An antibody against this site has to handle charged and greasy groups side by side, since the loops mix arginine, aspartate and glutamine with leucine and proline, next to a helix that presents leucine and alanine. The target is the UPF0434 protein GCM10011489_32860 from Actinomycetes. All structures and binding outcomes here are computed predictions, and none has been measured in an assay.

Target sequence: MSQVDGQQLDERLRELLVCPQDLGPLLYVGDQLYNPRLRVAYRVDADGIPVMLINEARPVDDSEHDALLARAAATKP

Starting antibody Fv: VH: QVQLVQSGAEVKKPGASVKVSCKASGYTLTKDYINWMRQAPGQGLEWMGWIFALFRITTYADKFQGRVTFTLDTSISTAYMELSRLRSDDTAVYYCAREWNRPSLNLAYWGQGTLVTVSS VL: DVVMTQSPLSLPVTLGQPASISCRSSQSVLLVTGYTGLHWYLQKPGQSPQLLIYLVSNRASGVPDRFSGSGSGTDFTLKISRVEAEDVGVYYCMQGLHNPVTFGQGTKLEIK

A model of the two together, with the target as the first chain:
């Protein structure tokens, strides 16, 4: 079983996951599920399991926000 | 200078659809959420949902799920809201608005509103 | 849905006197990042709503310092230290954290 970088969240799950706070969409970038509206990120653990707990959300500052948006845009299509 | 300019007033019959446009200028449409609200005559504000422009990802309030569609034409910096199967209680002023600065939806920039009247 | 309850709903005020509007949310609107997703809007007669106060206590650009916001938990207050004629309109609190986004019923401020 692969772990760490490349252990992917299942593609079908990506389309179903919403933020537990605002029910809004999440961007899957690296090992994180990112809500750009609330600027919070949830980790995807080494086994590809999303940690979707409100109290485990990590705040994202302006520079990381821009970087995450740029990475998400570059990996689409 | 951020501006949101909406399309003009419309009169519709029950059962029809309406499509309201919201043209943005003065900022990059692809980085923001465009929100839609409505306000029935003499009433308060009701949120209908948003579209995240960068990826065209929509979230609709449950009340409008199945009747409302948000779309985007980035070539002309314009967002659209279409509401179908109109009823008389859909008569309202419809607003688009965009978020400013910080999380949790502080809607700083509003369009001028579009009156939609639904009458038989 | 998170219910936003404003009090009073009608607020006649004498020019130059203070005004205070209460907003209570049925749930916490505190984001885990420490921000509280509570905002105030003013809709002047015939106009679109305009942002007045964001994140409880921050004045939006161009908003006079006679407007202030405060509160925590589920109880929030908008204050106007000295009401002027241009302050007439309907004031709304809004929470932007929970889906659906919800507004208070509005408080109509009038000069008596």

Numbering runs sequentially along each chain. Antibody residues are marked heavy or light, and unmarked residues belong to the target. Each mutant is built on, and compared with, the best design so far, called the incumbent.

## Heavy P103D and light N99M

Heavy P103 in CDR-H3 rests on L38, while light N99 in CDR-L3 touches L23 and hydrogen bonds to the D22 backbone. Changing both is predicted to be neutral, so the starting design stays. The aspartate finds no steady partner, and the methionine only grazes D22, L23, G24 and R37. Heavy R102 settles against D62, which may offset those losses.

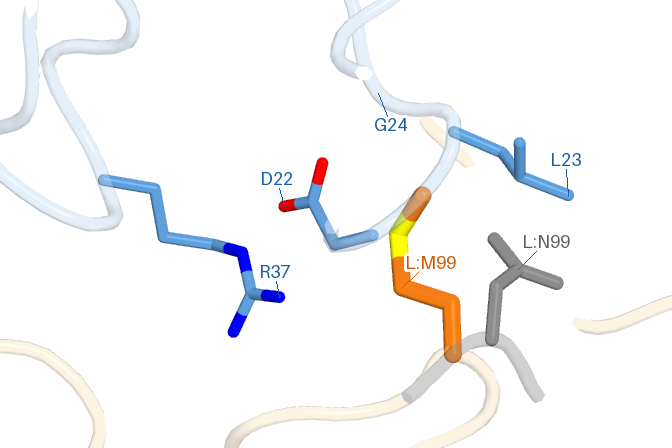
Light N99M near D22, L23, G24 and R37, with the old side chain gray, the new one orange and target residues blue. Only one of the repeated predictions is pictured each time, with dashes for its possible hydrogen bonds; the text follows the consensus of the predictions, so the two can differ.

## Heavy Y33R and heavy L105I

Heavy Y33 in CDR-H1 lies against P36 and R37 and hydrogen bonds to the R37 backbone. Heavy L105 in CDR-H3 also touches R37. This mutant is predicted to be strongly deleterious, with no reliable binding geometry. A new positive charge beside R37 is a plausible cause, though the isoleucine may contribute.

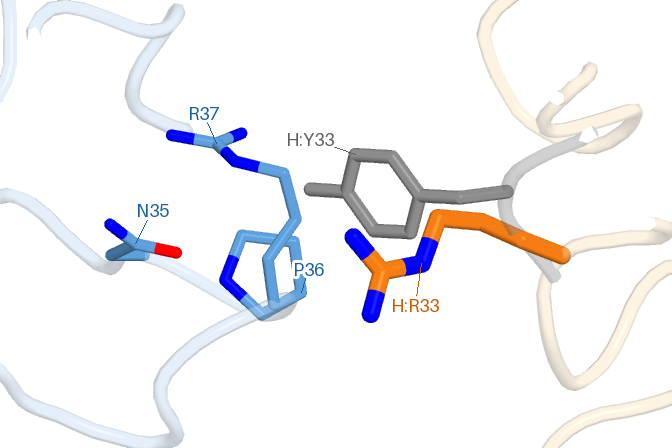
Heavy Y33R with target N35, P36 and R37.

## Heavy P103W

Tryptophan replaces the proline that sits on L38. The mutation is predicted to be deleterious, and the complex cannot be placed with confidence. Since the earlier mutant with aspartate here was tolerated, excess bulk is a likelier explanation than loss of the proline itself.

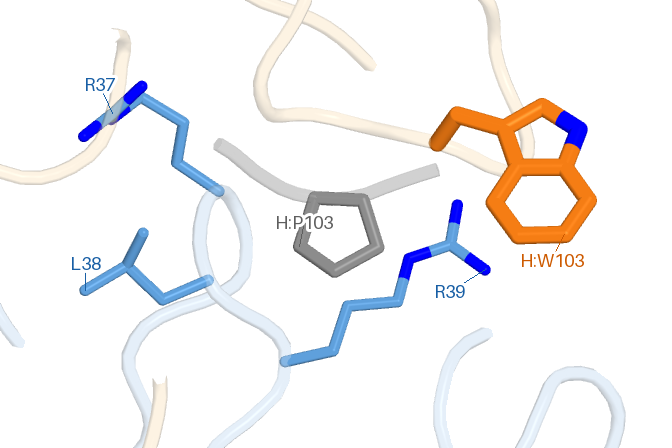
Heavy P103W laid onto the earlier design's pose, beside target R37, L38 and R39.

## Heavy I57L and heavy R102P

Heavy I57 in CDR-H2 contacts P25, and heavy R102 in CDR-H3 only brushes D62. The pair is predicted to be beneficial and becomes the incumbent. Leucine keeps the P25 contact and proline meets R39, although light V32 loses I54. Proline may stiffen the loop while removing a positive charge near R39, but neither mutation is tested alone.

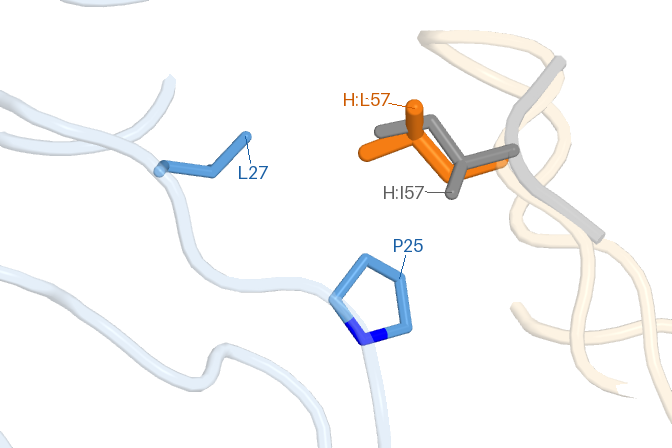
Heavy I57L with target P25 and L27.

## Light L31F

Light L31 in CDR-L1 leans on L38. Phenylalanine here is predicted to be beneficial and is carried forward. The ring spans Q21, L38 and V40, probably covering this patch more fully than leucine can. Nearby, light V32 regains I54, and both light H98 and the light L97 backbone form hydrogen bonds to Q21, while light L97 lets go of L38.

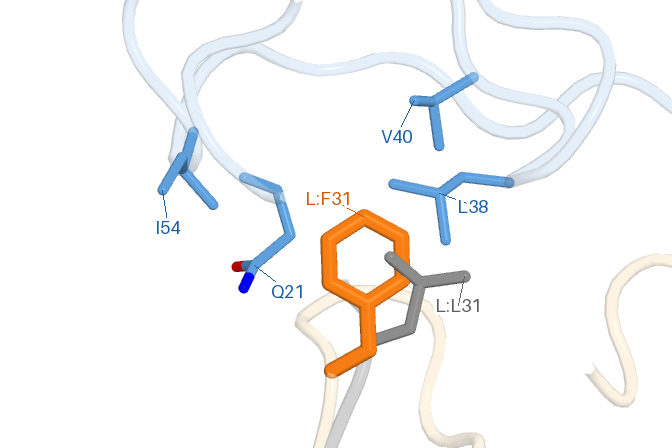
Light L31F with target Q21, L38, V40 and I54.

## Heavy F52Y and heavy N101S

In the incumbent, heavy F52 in CDR-H2 touches P36 and L69, while heavy N101 in CDR-H3 has no steady target contact. The combination is predicted to be neutral and is not kept. Tyrosine holds P36, but it and heavy L54 both lose L69. The serine skims R39 and heavy P102 sits against that arginine, so losses and gains may cancel.

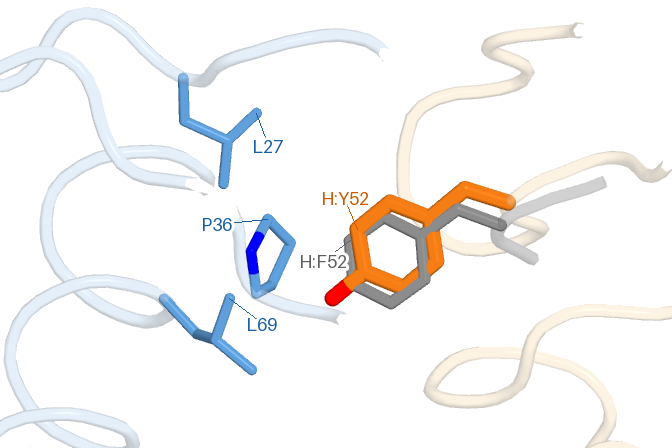
Heavy F52Y with target L27, P36 and L69.

## Heavy Y33F and heavy F55Y

One hydroxyl leaves heavy Y33, which contacts P36 and R37, and another is added to heavy F55, the CDR-H2 ring over L27, A72 and A73. The result is predicted to be deleterious. Yet both rings keep their partners, the phenylalanine adds P25, and the tyrosine hydrogen bonds to the L69 and A73 backbones. The contacts do not explain this outcome.

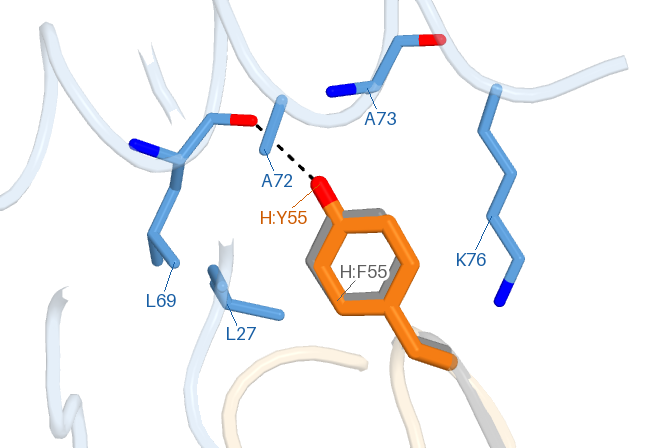
Heavy F55Y with target L27, L69, A72, A73 and K76.

## Heavy E99T and light G96D

Both original residues hold R37, heavy E99 in CDR-H3 through a salt bridge and light G96 in CDR-L3 through its backbone. Replacing them is predicted to be strongly deleterious. No dependable pose emerges. Threonine cannot supply the negative charge, and an aspartate on the other chain apparently does not stand in for it.

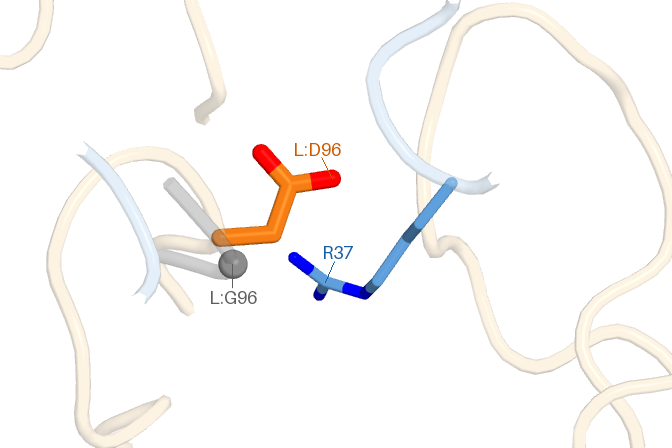
Light G96D laid onto the earlier design's pose, beside target R37.

## Heavy E99Y and heavy L105I

These mutations alter the glutamate paired with R37 and the leucine now touching R37 and L38. Together they are predicted to be strongly deleterious, leaving the binding geometry uncertain. Loss of the salt bridge is a likely cause, and a beta-branched isoleucine could also disturb the packing.

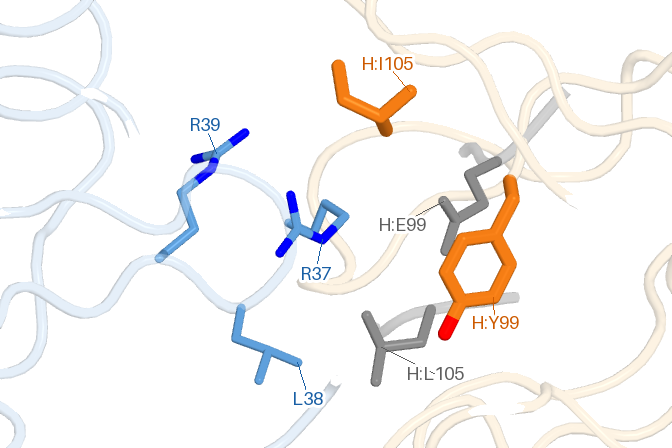
Heavy E99Y and heavy L105I with target R37, L38 and R39.

## Heavy W50Y and light N99V

Heavy W50 in CDR-H2 lies against D22 and R37. Light N99 contacts D22 and L23 and bonds to the D22 backbone. This mutant is predicted to be strongly deleterious. Tyrosine hydrogen bonds to D22 and R37, but valine keeps only a packing contact with D22, and the heavy E99 salt bridge disappears. New hydrogen bonds seem a poor trade for the original arrangement around R37.

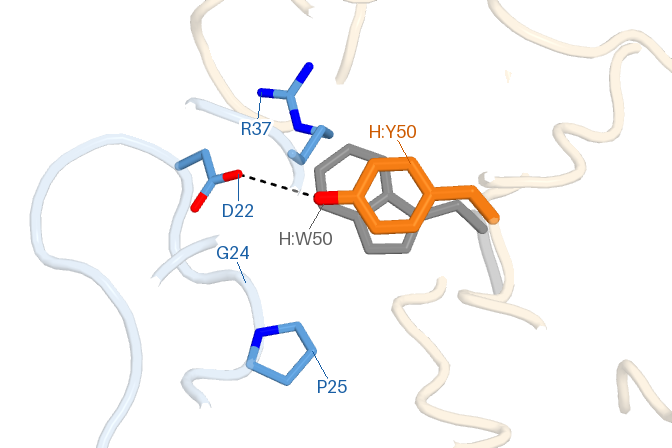
Heavy W50Y with target D22, G24, P25 and R37.

## Heavy E99W

Here the glutamate that pairs with R37 changes alone. Tryptophan is predicted to be deleterious. It makes no lasting target contact, and heavy L105 loses both R37 and L38. The light L97 backbone switches its hydrogen bond from Q21 to R37. This single mutation is the clearest evidence that the glutamate matters, probably for both charge and fit.

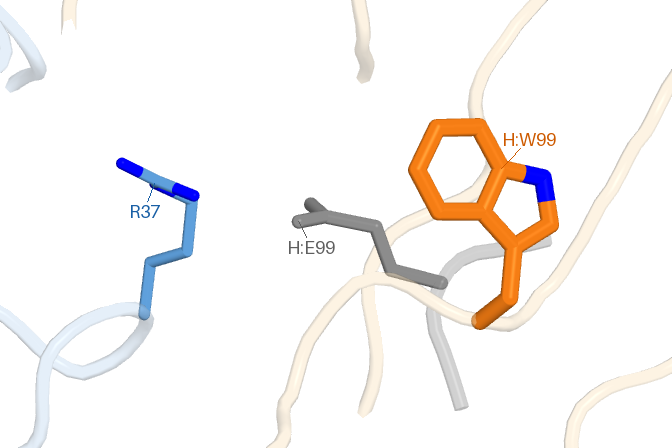
Heavy E99W with target R37.

## Heavy E99Y and heavy P103L

Tyrosine replaces the salt bridge partner of R37, and leucine replaces the proline resting on L38 and R39. The pair is predicted to be strongly deleterious, and no trustworthy complex results. The missing charge is again a suspect, perhaps compounded by a change in CDR-H3 shape.

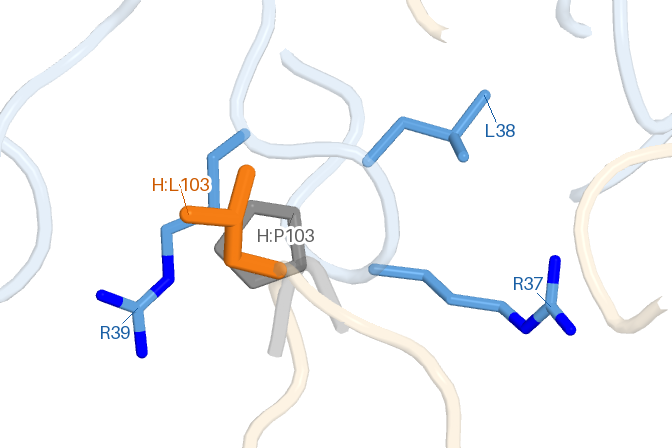
Heavy P103L laid onto the earlier design's pose, beside target R37, L38 and R39.

## Heavy F52Y and heavy F55L

Heavy F52 covers P36 and L69, and heavy F55 covers L27, A72 and A73. Mutating both is predicted to be deleterious. Tyrosine retains only P36 and leucine only L27, so both lose the helix. Because heavy F52Y also appears in a neutral mutant, suspicion falls mainly on the smaller leucine.

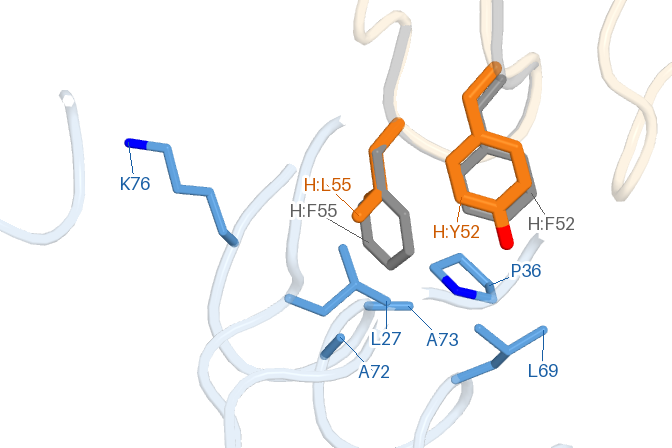
Heavy F55L and heavy F52Y with target L27, P36, L69, A72, A73 and K76.

## Light T33M and light G96R

Light T33 in CDR-L1 touches P59, and the light G96 backbone hydrogen bonds to R37. These mutations are predicted to be strongly deleterious, with no clear docking arrangement. An arginine beside R37 could bring both crowding and repulsion, although the methionine's share is unknown.

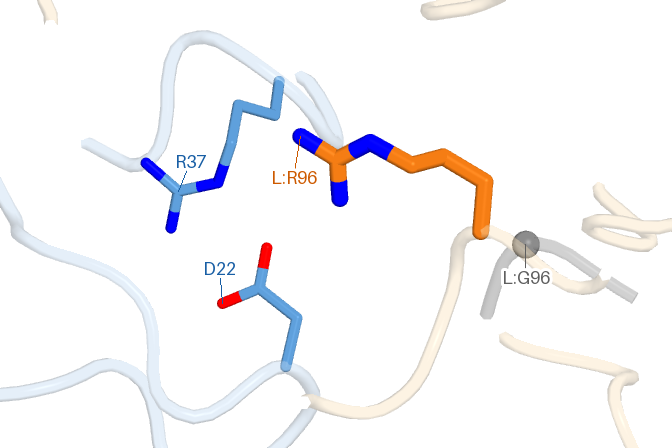
Light G96R with target D22 and R37.

## Heavy F55M and light N99I

This mutant replaces the ring over L27, A72 and A73 and the amide that sits by L23 and bonds to the D22 backbone. It is predicted to be strongly deleterious. Methionine loses A73, and isoleucine loses L23 and the hydrogen bond. Heavy W50 also leaves D22, and the heavy E99 salt bridge breaks. That bridge is lost in the light N99V mutant too, whereas the mutant with light N99M is tolerated, which hints that beta-branching is the problem.

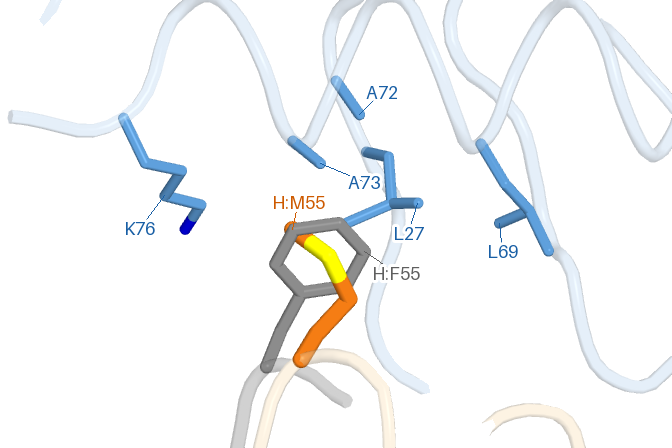
Heavy F55M with target L27, L69, A72, A73 and K76.

## Light G96S

Light G96, whose backbone bonds to R37, gains a small polar side chain. The mutation is predicted to be neutral, and the incumbent stands. Serine preserves the hydrogen bond, while packing against R39 passes from heavy P103 to heavy P102. There appears to be room for a small uncharged residue here.

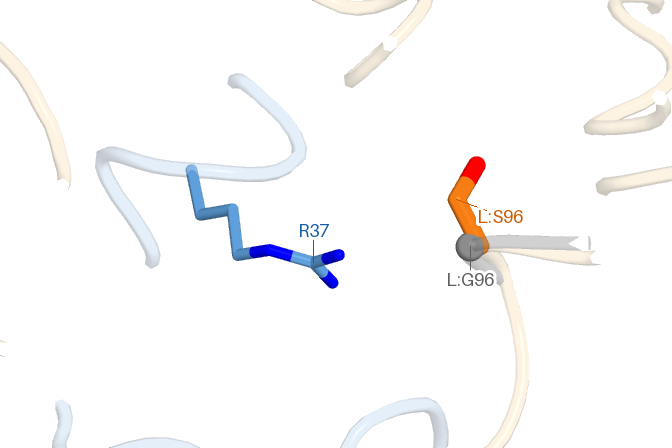
Light G96S with target R37.

## Heavy N101D and heavy A108D

Neither of these CDR-H3 residues is in steady contact with the target. Making both aspartate is predicted to be beneficial, giving a new incumbent. The aspartates make no steady contact either, but the heavy P102 backbone gains a hydrogen bond to R39, while heavy Y33 loses P36. The effect may be indirect, through loop shape or a more negative loop facing R37 and R39, and cannot be assigned to either mutation.

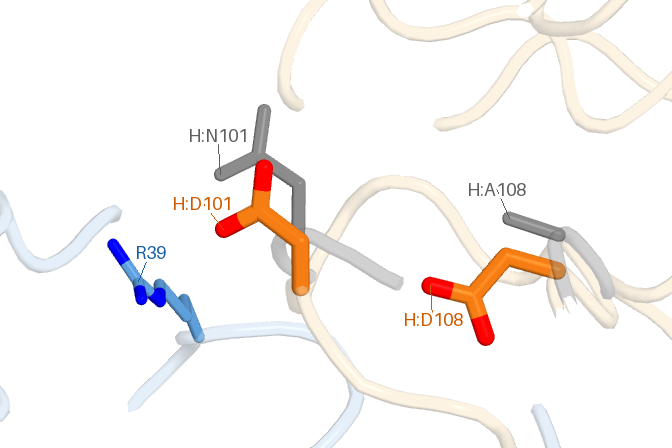
Heavy N101D and heavy A108D with target R39.

## What this target wants

The best design carries heavy I57L, heavy N101D, heavy R102P, heavy A108D and light L31F. It is predicted to be far better than the start, with a confidently modelled interface.

Final sequence: VH: QVQLVQSGAEVKKPGASVKVSCKASGYTLTKDYINWMRQAPGQGLEWMGWIFALFRLTTYADKFQGRVTFTLDTSISTAYMELSRLRSDDTAVYYCAREWDPPSLNLDYWGQGTLVTVSS VL: DVVMTQSPLSLPVTLGQPASISCRSSQSVLFVTGYTGLHWYLQKPGQSPQLLIYLVSNRASGVPDRFSGSGSGTDFTLKISRVEAEDVGVYYCMQGLHNPVTFGQGTKLEIK

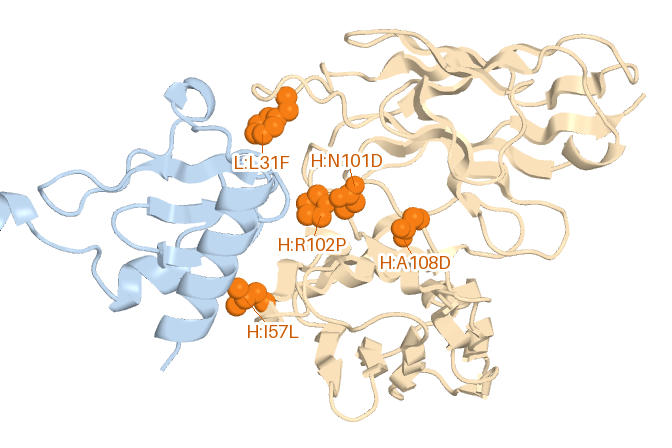
The whole final complex, with the target pale blue, the binder pale orange and side chains that differ from the start as orange spheres.

The predictions favor an interface centered on R37. Heavy E99 supplies the countercharge, the aromatic heavy Y33 and heavy W50 join heavy L105 in packing around it, and a small residue at light 96 offers a backbone hydrogen bond. Next door, the light N99 amide holds the D22 backbone.

Around that center they favor nonpolar cover: phenylalanine at light 31 over Q21, L38 and V40, phenylalanine at heavy 55 between L27 and the helix, and an aliphatic residue at heavy 57 on P25. The preferred CDR-H3 is acidic, with prolines at heavy 102 and heavy 103 along R37 to R39.

They disfavor replacing heavy E99 or putting a bulky residue at heavy 103. On the weaker evidence of paired mutations, they also disfavor arginine near R37, beta-branched residues at light 99 and nonaromatic residues at heavy 55. Extra hydrogen bonds alone do not ensure better predicted binding, especially when the R37 salt bridge is lost.